Our target is dTDP-4-dehydrorhamnose 3,5-epimerase, an enzyme of rhamnose biosynthesis. Its sequence is: MNIEKTFIADLVVLNPSIYNDERGYFFEAYNQSKFNKNGIEYQFIQDNQSFSKRGVIRGLHLQINPFAQAKLVRVLEGEILDVAVDLRKNSPTYGKHFSVVLSSENKKQLMVPHGFAHGFSVLSETASVLYKVDQIYHKESERGIRYDDPILAIDWQINPEEVIVSEKDLILPSLNEVNWSFE

The site is a stretch of loops and short helices near its C-terminus, and we start from this 72-residue minibinder: MEKEEVREALNELFRAIKEMKGTEKEFKEFQRFNMKIVRRAKKNPDDPEALKELFKEIKEFRKKMLERIKKR

This is the structural model for those sequences.
């Protein structure tokens, strides 16, 4: 596998080694030993899967300590724009975001560390997204930043008239309104 | 007129809608407007006349939206 560093420390894109033949393809989407040897040492304990239509935006979400989650994100079918926002209090990239297209075709994965708010927009007609987490869901630790924060100015690559988003995500705070931090 | 002032005005409008208990429909209307304004601000980041026009549009949108919320 190949690891692409981003301009944000610890946020990386993974490119799997893909083996093709006349039947199709094979790749190791996750291999703990090989990931550990490449410095990705999270202990994933749960897989989450979602199905969403074009125009759906989910996020931006995180859990704060001691229930922080790292997320290994990949697409089983379709294409998304995957987005992570660095919310680590003392990071030199605090409040910066990175986005990458993940798809069943490109087989890329995004390794989202603890302390990032995460979300995605659905660019294809449908998308099925699977992500591994290293911590269970904890409602009281949930925090979020609204996807349309004008200071973040994330380009979700969706026509604004076509956006589909939950009421919960519409009313999340802007980054300058939060009363919490990620240590 | 600065790009940051446009962004701050949009955040202030979001807070006002939230404080006045805006509905899901009103938040969706705001977010469509917000995303369009942000895109236009990105295209003209150092054009003070373009940014001044965006700020005027924000003021007009704010007036209409908050008056509508107040009436219901």
């Amino acid at each position: 596998m190949n690891i692409e560093k981003t301009f944000i420390a610890d946020l990386v894109v993974l490119n799997p080694s893909i083996y093709n033949d006349e039947r199709g393809y094979f790749f190791e989407a996750y291999n703990q030993s090989k990931f550990n040897k490449n410095g990705i040492e999270y202990q994933f304990i749960q897989d989450n899967q979602s199905f969403s239509k074009r125009g759906v935006i989910r996020g931006l979400h995180l859990q704060i300590n001691p229930f922080a989650q790292a997320k290994l994100v990949r697409v089983l079918e379709g294409e998304i724009l995957d987005v992570a926002v660095d919310l680590r209090k003392n990071s030199p990239t605090y409040g910066k975001h990175f986005s990458v297209v993940l798809s069943s075709e490109n087989k890329k994965q995004l390794m989202v560390p603890h302390g990032f708010a995460h979300g995605f927009s659905v660019l294809s007609e449908t998308a099925s997204v699977l992500y591994k987490v290293d911590q269970i869901y904890h409602k009281e630790s949930e925090r979020g930043i609204r996807y349309d924060d004008p200071i973040l100015a994330i380009d979700w690559q969706i026509n604004p008239e076509e956006v589909i988003v939950s009421e919960k995500d519409l009313i999340l705070p802007s980054l300058n309104e939060v009363n919490w931090s990620f240590e | 007129m600065e790009k940051e002032e446009v962004r701050e005005a949009l955040n202030e409008l979001f807070r006002a809608i939230k404080e006045m208990k805006g509905t899901e429909k009103e938040f969706k209307e705001f977010q469509r407007f917000n995303m369009k304004i942000v895109r236009r601000a990105k295209k003209n980041p150092d054009d003070p006349e373009a940014l001044k026009e965006l700020f005027k549009e924000i003021k007009e949108f704010r007036k209409k939206m908050l008056e509508r919320i107040k009436k219901r």

The binder's first helix lies against target P150, R146, I171 and E177. Its second runs past target E167, L170, Y147, D148 and P160. Every structure and binding change here is computed, and none is measured. Each candidate edits the best design so far, which we'll call the baseline.

## Candidate 1: E24P

What E24P does to predicted binding, relative to the starting design, is improve it. Binder E24, on helix 2, sits against target E167, putting two negative charges together. Proline keeps the contact without the charge, so relief of repulsion is the likely explanation. We carry E24P forward.

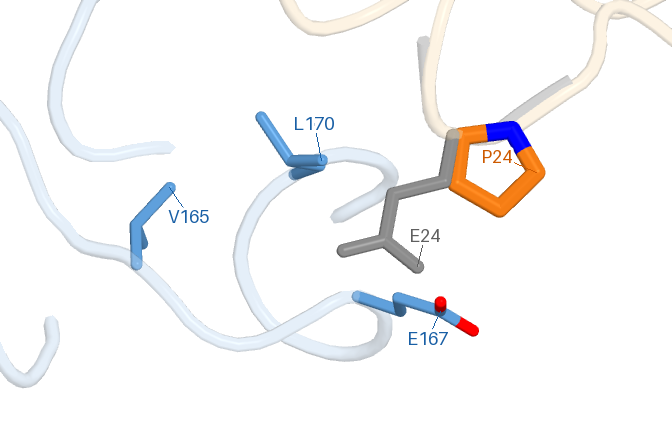
E24P, with the old side chain gray, the new one orange, and target V165, E167 and L170 blue. In every panel, a dashed line is a polar contact in that particular model; a bond that most other predictions lack is treated as absent in the text.

## Candidate 2: L10E+R39A+K42R

Here is the call for L10E+R39A+K42R: predicted binding is far down. Binder position 10 still touches target P150, but now sets a charge against that nonpolar ring. R39A gives up a hydrogen bond to the target's I158 backbone and contact with P160. R42 gains a salt bridge to target D155, apparently too little to compensate.

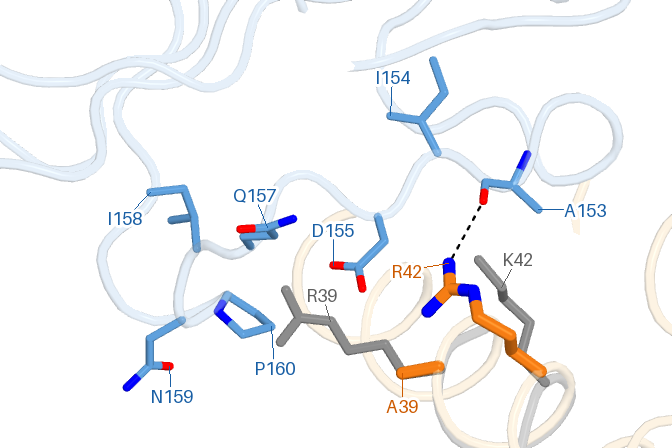
K42R and R39A near target A153, D155, I158 and P160.

## Candidate 3: M35W

Here M35W sharply lowers predicted binding. Binder M35 nestles against target P160 and V163, and tryptophan reaches Y147 and W156 as well. But look at the neighbours: binder K36 stops resting on target P160 and E161, and R39 loses its backbone hydrogen bond. The bulky ring may be wedging this part of helix 2 away.

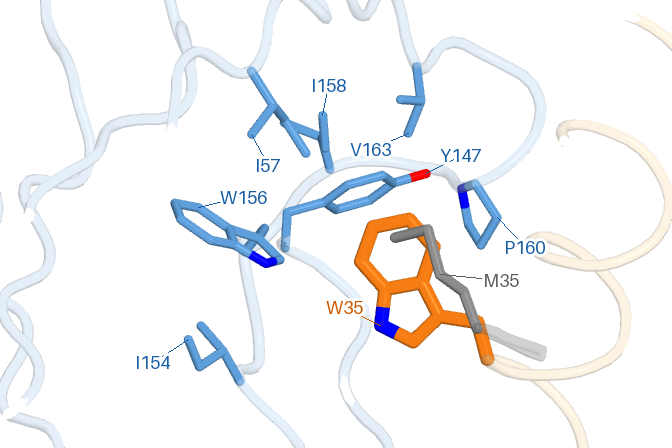
M35W among target Y147, W156, P160 and V163.

## Candidate 4: F14H

What F14H does to modelled binding is reduce it. On helix 1, F14 lies against target R146 and I171. Histidine makes hydrogen bonds to R146 and the L170 backbone, but the I171 contact goes, as does binder Q31's bond to target Y147. The new polar bonds probably don't repay the loss of a larger, greasier ring.

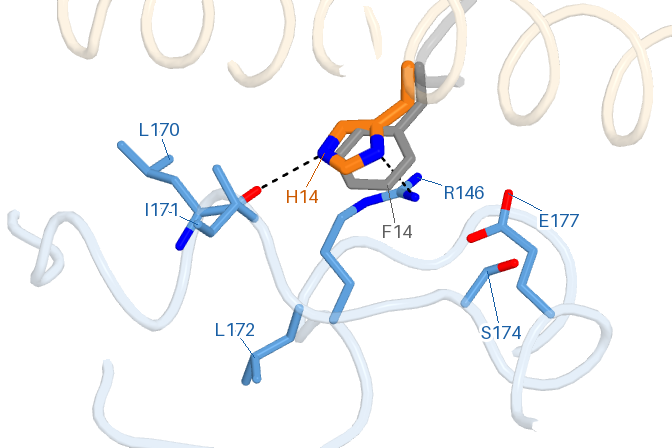
F14H beside target R146, L170 and I171.

## Candidate 5: F14H+Q31H+N34D

The call for F14H+Q31H+N34D is that computed binding is down steeply. Binder H14 keeps only target R146. H31 trades a hydrogen bond to target Y147 for bonds to D148 and the L170 backbone. N34 had hydrogen-bonded to target D148, whereas aspartate sets like charges together there, though it also pairs with R146. That repulsion may hurt, but we can't separate it from the other edits.

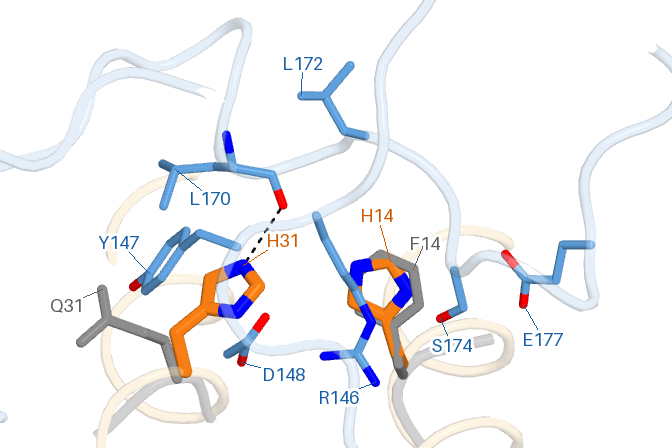
Q31H and F14H with target R146, Y147, D148 and L170.

## Candidate 6: R15K

Here R15K lowers predicted binding. Binder R15 forms a salt bridge from helix 1 to target E177, which lysine only grazes. Binder K18 also loses its bond to the target's I171 backbone, although R39 picks up a salt bridge to D155. The charge is unchanged, so arginine's reach and broad tip seem to matter.

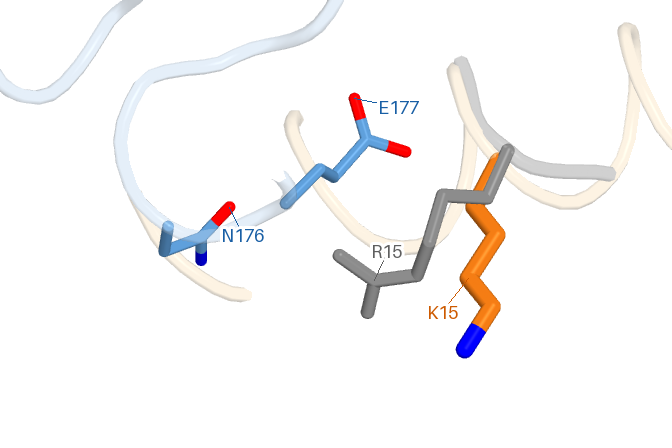
R15K next to target N176 and E177.

## Candidate 7: N11Y+Q31W+R39W

What N11Y+Q31W+R39W does to expected binding is reduce it greatly. In the baseline, each of these binder residues makes hydrogen bonds: N11 to target R146 and S174, Q31 to Y147, and R39 to the I158 backbone. The variant can't be placed reliably on the target, so crowding by the large rings is only a guess.

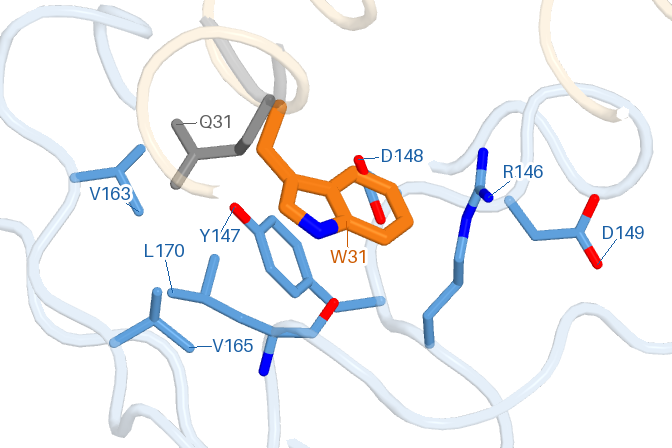
Q31W, laid onto the earlier design's pose, near target Y147, D148, V163 and L170.

## Candidate 8: R7P+F14H+R39E

Here is the call for R7P+F14H+R39E: predicted binding is flat. Binder P7 touches target P150 and I151, as arginine did, while E39 lets go of I158 and P160. H14 bonds to target R146 and the L170 backbone, this time keeping I171 too. F14H alone was a setback, and the contacts don't fully explain why this combination breaks even. The baseline stays.

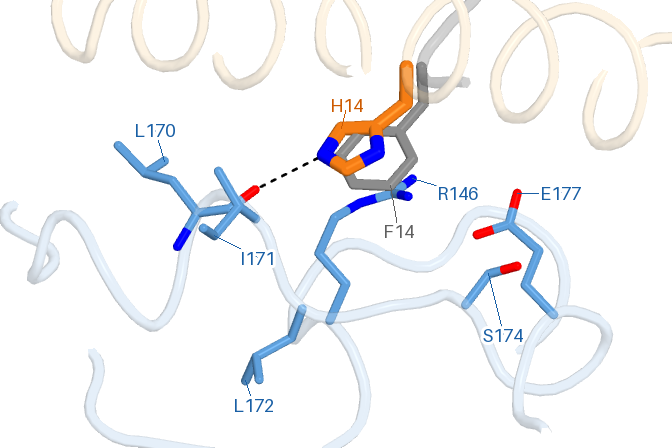
F14H with target R146, L170, I171 and S174.

## Candidate 9: F14L+F30A+M35G

Here F14L+F30A+M35G lowers modelled binding drastically. In the baseline, binder F14 covers target R146 and I171, F30 brushes R146 and D148, and M35 meets P160 and V163. No trustworthy arrangement emerges for the variant. All three edits remove nonpolar surface, and glycine can loosen a helix, so either effect could contribute.

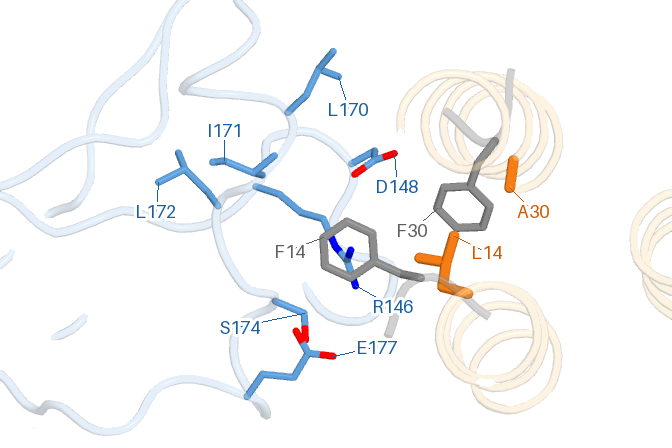
F14L and F30A near target R146, D148 and I171.

## Candidate 10: L10M+F14V+R15E

What L10M+F14V+R15E does to predicted binding is cut it severely. Along helix 1, M10 retains target P150, and the smaller V14 retains R146 and I171. R15E reverses a charge and loses the salt bridge to target E177. That loss echoes R15K and is a plausible cause, though the other edits may share the blame.

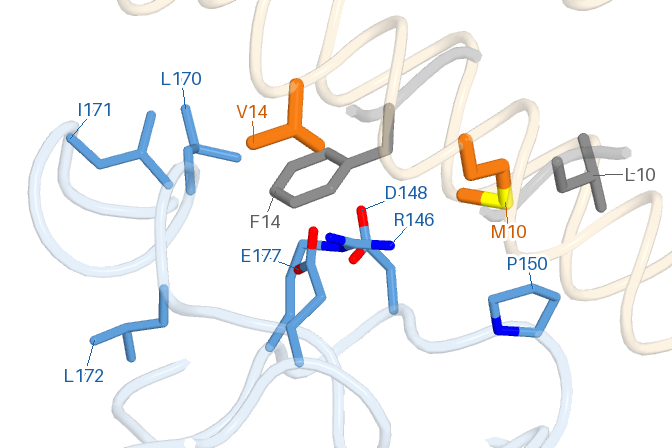
F14V and L10M by target R146, P150 and I171.

## Candidate 11: R7F+K28R+Q31H

For R7F+K28R+Q31H, the call is that predicted binding is up. Binder F7 rests on target P150 but leaves I151. R28 stays against target L170 and drops lysine's bond to the V163 backbone. H31 again swaps the Y147 hydrogen bond for bonds to target D148 and the L170 backbone, and its ring fits against all three. Nearby, binder F30 and N34 now engage target R146, while K18 switches from I171 to a salt bridge with E177.

The network around H31 is a tempting explanation, but no candidate isolates it, and Q31H was also in candidate 5. All three edits join E24P in the baseline.

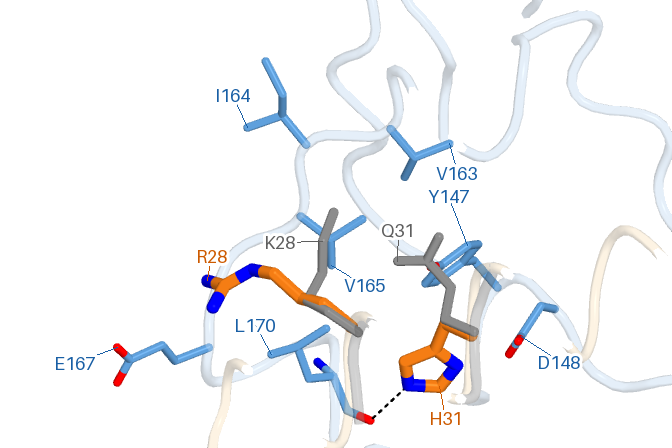
Q31H and K28R with target Y147, D148, V163 and L170.

## Candidate 12: E8M+F14H+P24A

Here E8M+F14H+P24A lowers computed binding against the new baseline. Binder E8 only skimmed target N176, and methionine finds no lasting partner. A24 touches target E167, as proline did. H14 keeps target R146 and I171 and bonds to the L170 backbone, but binder N11 loses its bond to S174, and K18 its salt bridge. Given its result alone, F14H is a reasonable suspect.

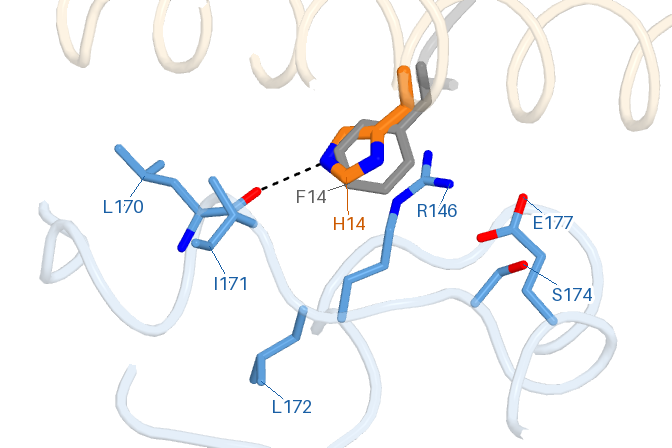
F14H amid target R146, I171, S174 and E177.

## Candidate 13: E4M+K18L+I69V

What E4M+K18L+I69V does to predicted binding is essentially nothing. Binder M4 makes a new contact with target I151, and L18 exchanges the E177 salt bridge for nonpolar contact with I171. Position 69, on helix 3, stays out of the interface. Gains and losses may cancel, and we keep the baseline.

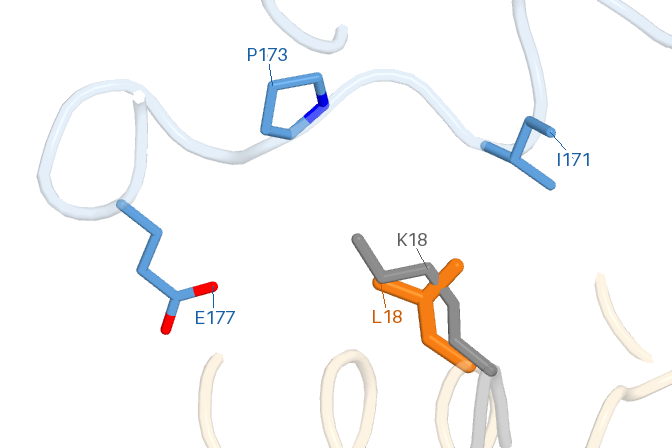
K18L near target I171, P173 and E177.

## Candidate 14: F7Y

Here is the call for F7Y: modelled binding is flat. Tyrosine stays on target P150 and also reaches I151. Either ring seems able to cover the proline, with little gained from the hydroxyl, so the binder keeps F7.

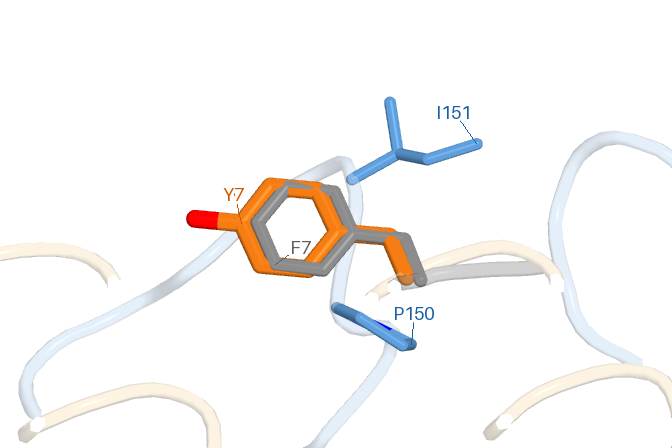
F7Y beside target P150 and I151.

## Candidate 15: N11I+K59M+R68E

Here N11I+K59M+R68E keeps predicted binding steady. Binder I11 gives up hydrogen bonds to target R146 and S174, keeps P150 and adds I151, so nonpolar contact may stand in for the polar bonds. Positions 59 and 68, on helix 3, engage the target neither before nor after. None of these edits is kept.

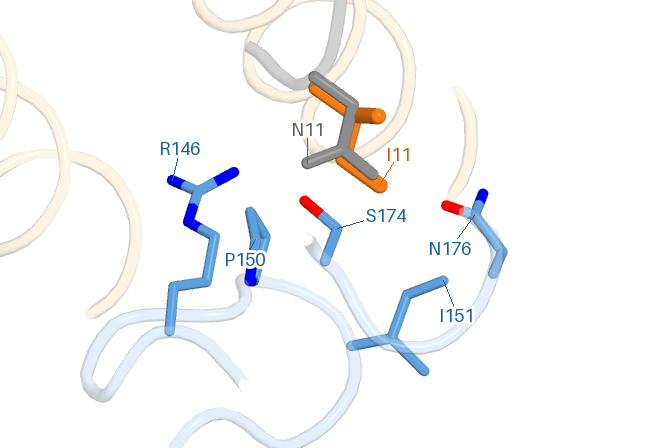
N11I among target R146, P150, I151 and S174.

## What this target wants

The best design is candidate 11, carrying R7F+E24P+K28R+Q31H. Its interface is confidently modelled, and it is predicted to bind far better than the start. Its sequence is: MEKEEVFEALNELFRAIKEMKGTPKEFREFHRFNMKIVRRAKKNPDDPEALKELFKEIKEFRKKMLERIKKR

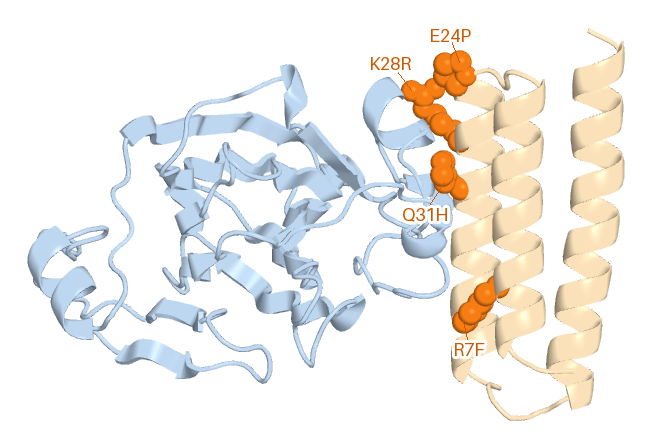
The whole complex, with the target pale blue, the binder pale orange, and side chains changed from the start as orange spheres.

So what do the predictions favor? On the binder's first helix, they favor phenylalanine at 14 against target R146 and I171, and arginine at 15 reaching E177. Binder F7, L10 and N11 gather around target P150, with room for tyrosine at 7 and apparently isoleucine at 11.

On the second helix, they favor an uncharged residue, here proline, at 24 opposite target E167, and a flexible methionine at 35 against P160 and V163. The best design also has H31 and N34 hydrogen-bonding to target D148, and R39 bonding to the I158 backbone, though these positions change only in combinations.

They argue against an acid facing target E167, a shorter side chain at binder 15, histidine at 14 and tryptophan at 35. More tentatively, avoid acids at binder 10, 15 and 34, and avoid shrinking several nonpolar contact residues at once. And whenever an edit gains a contact, check what its neighbours lose.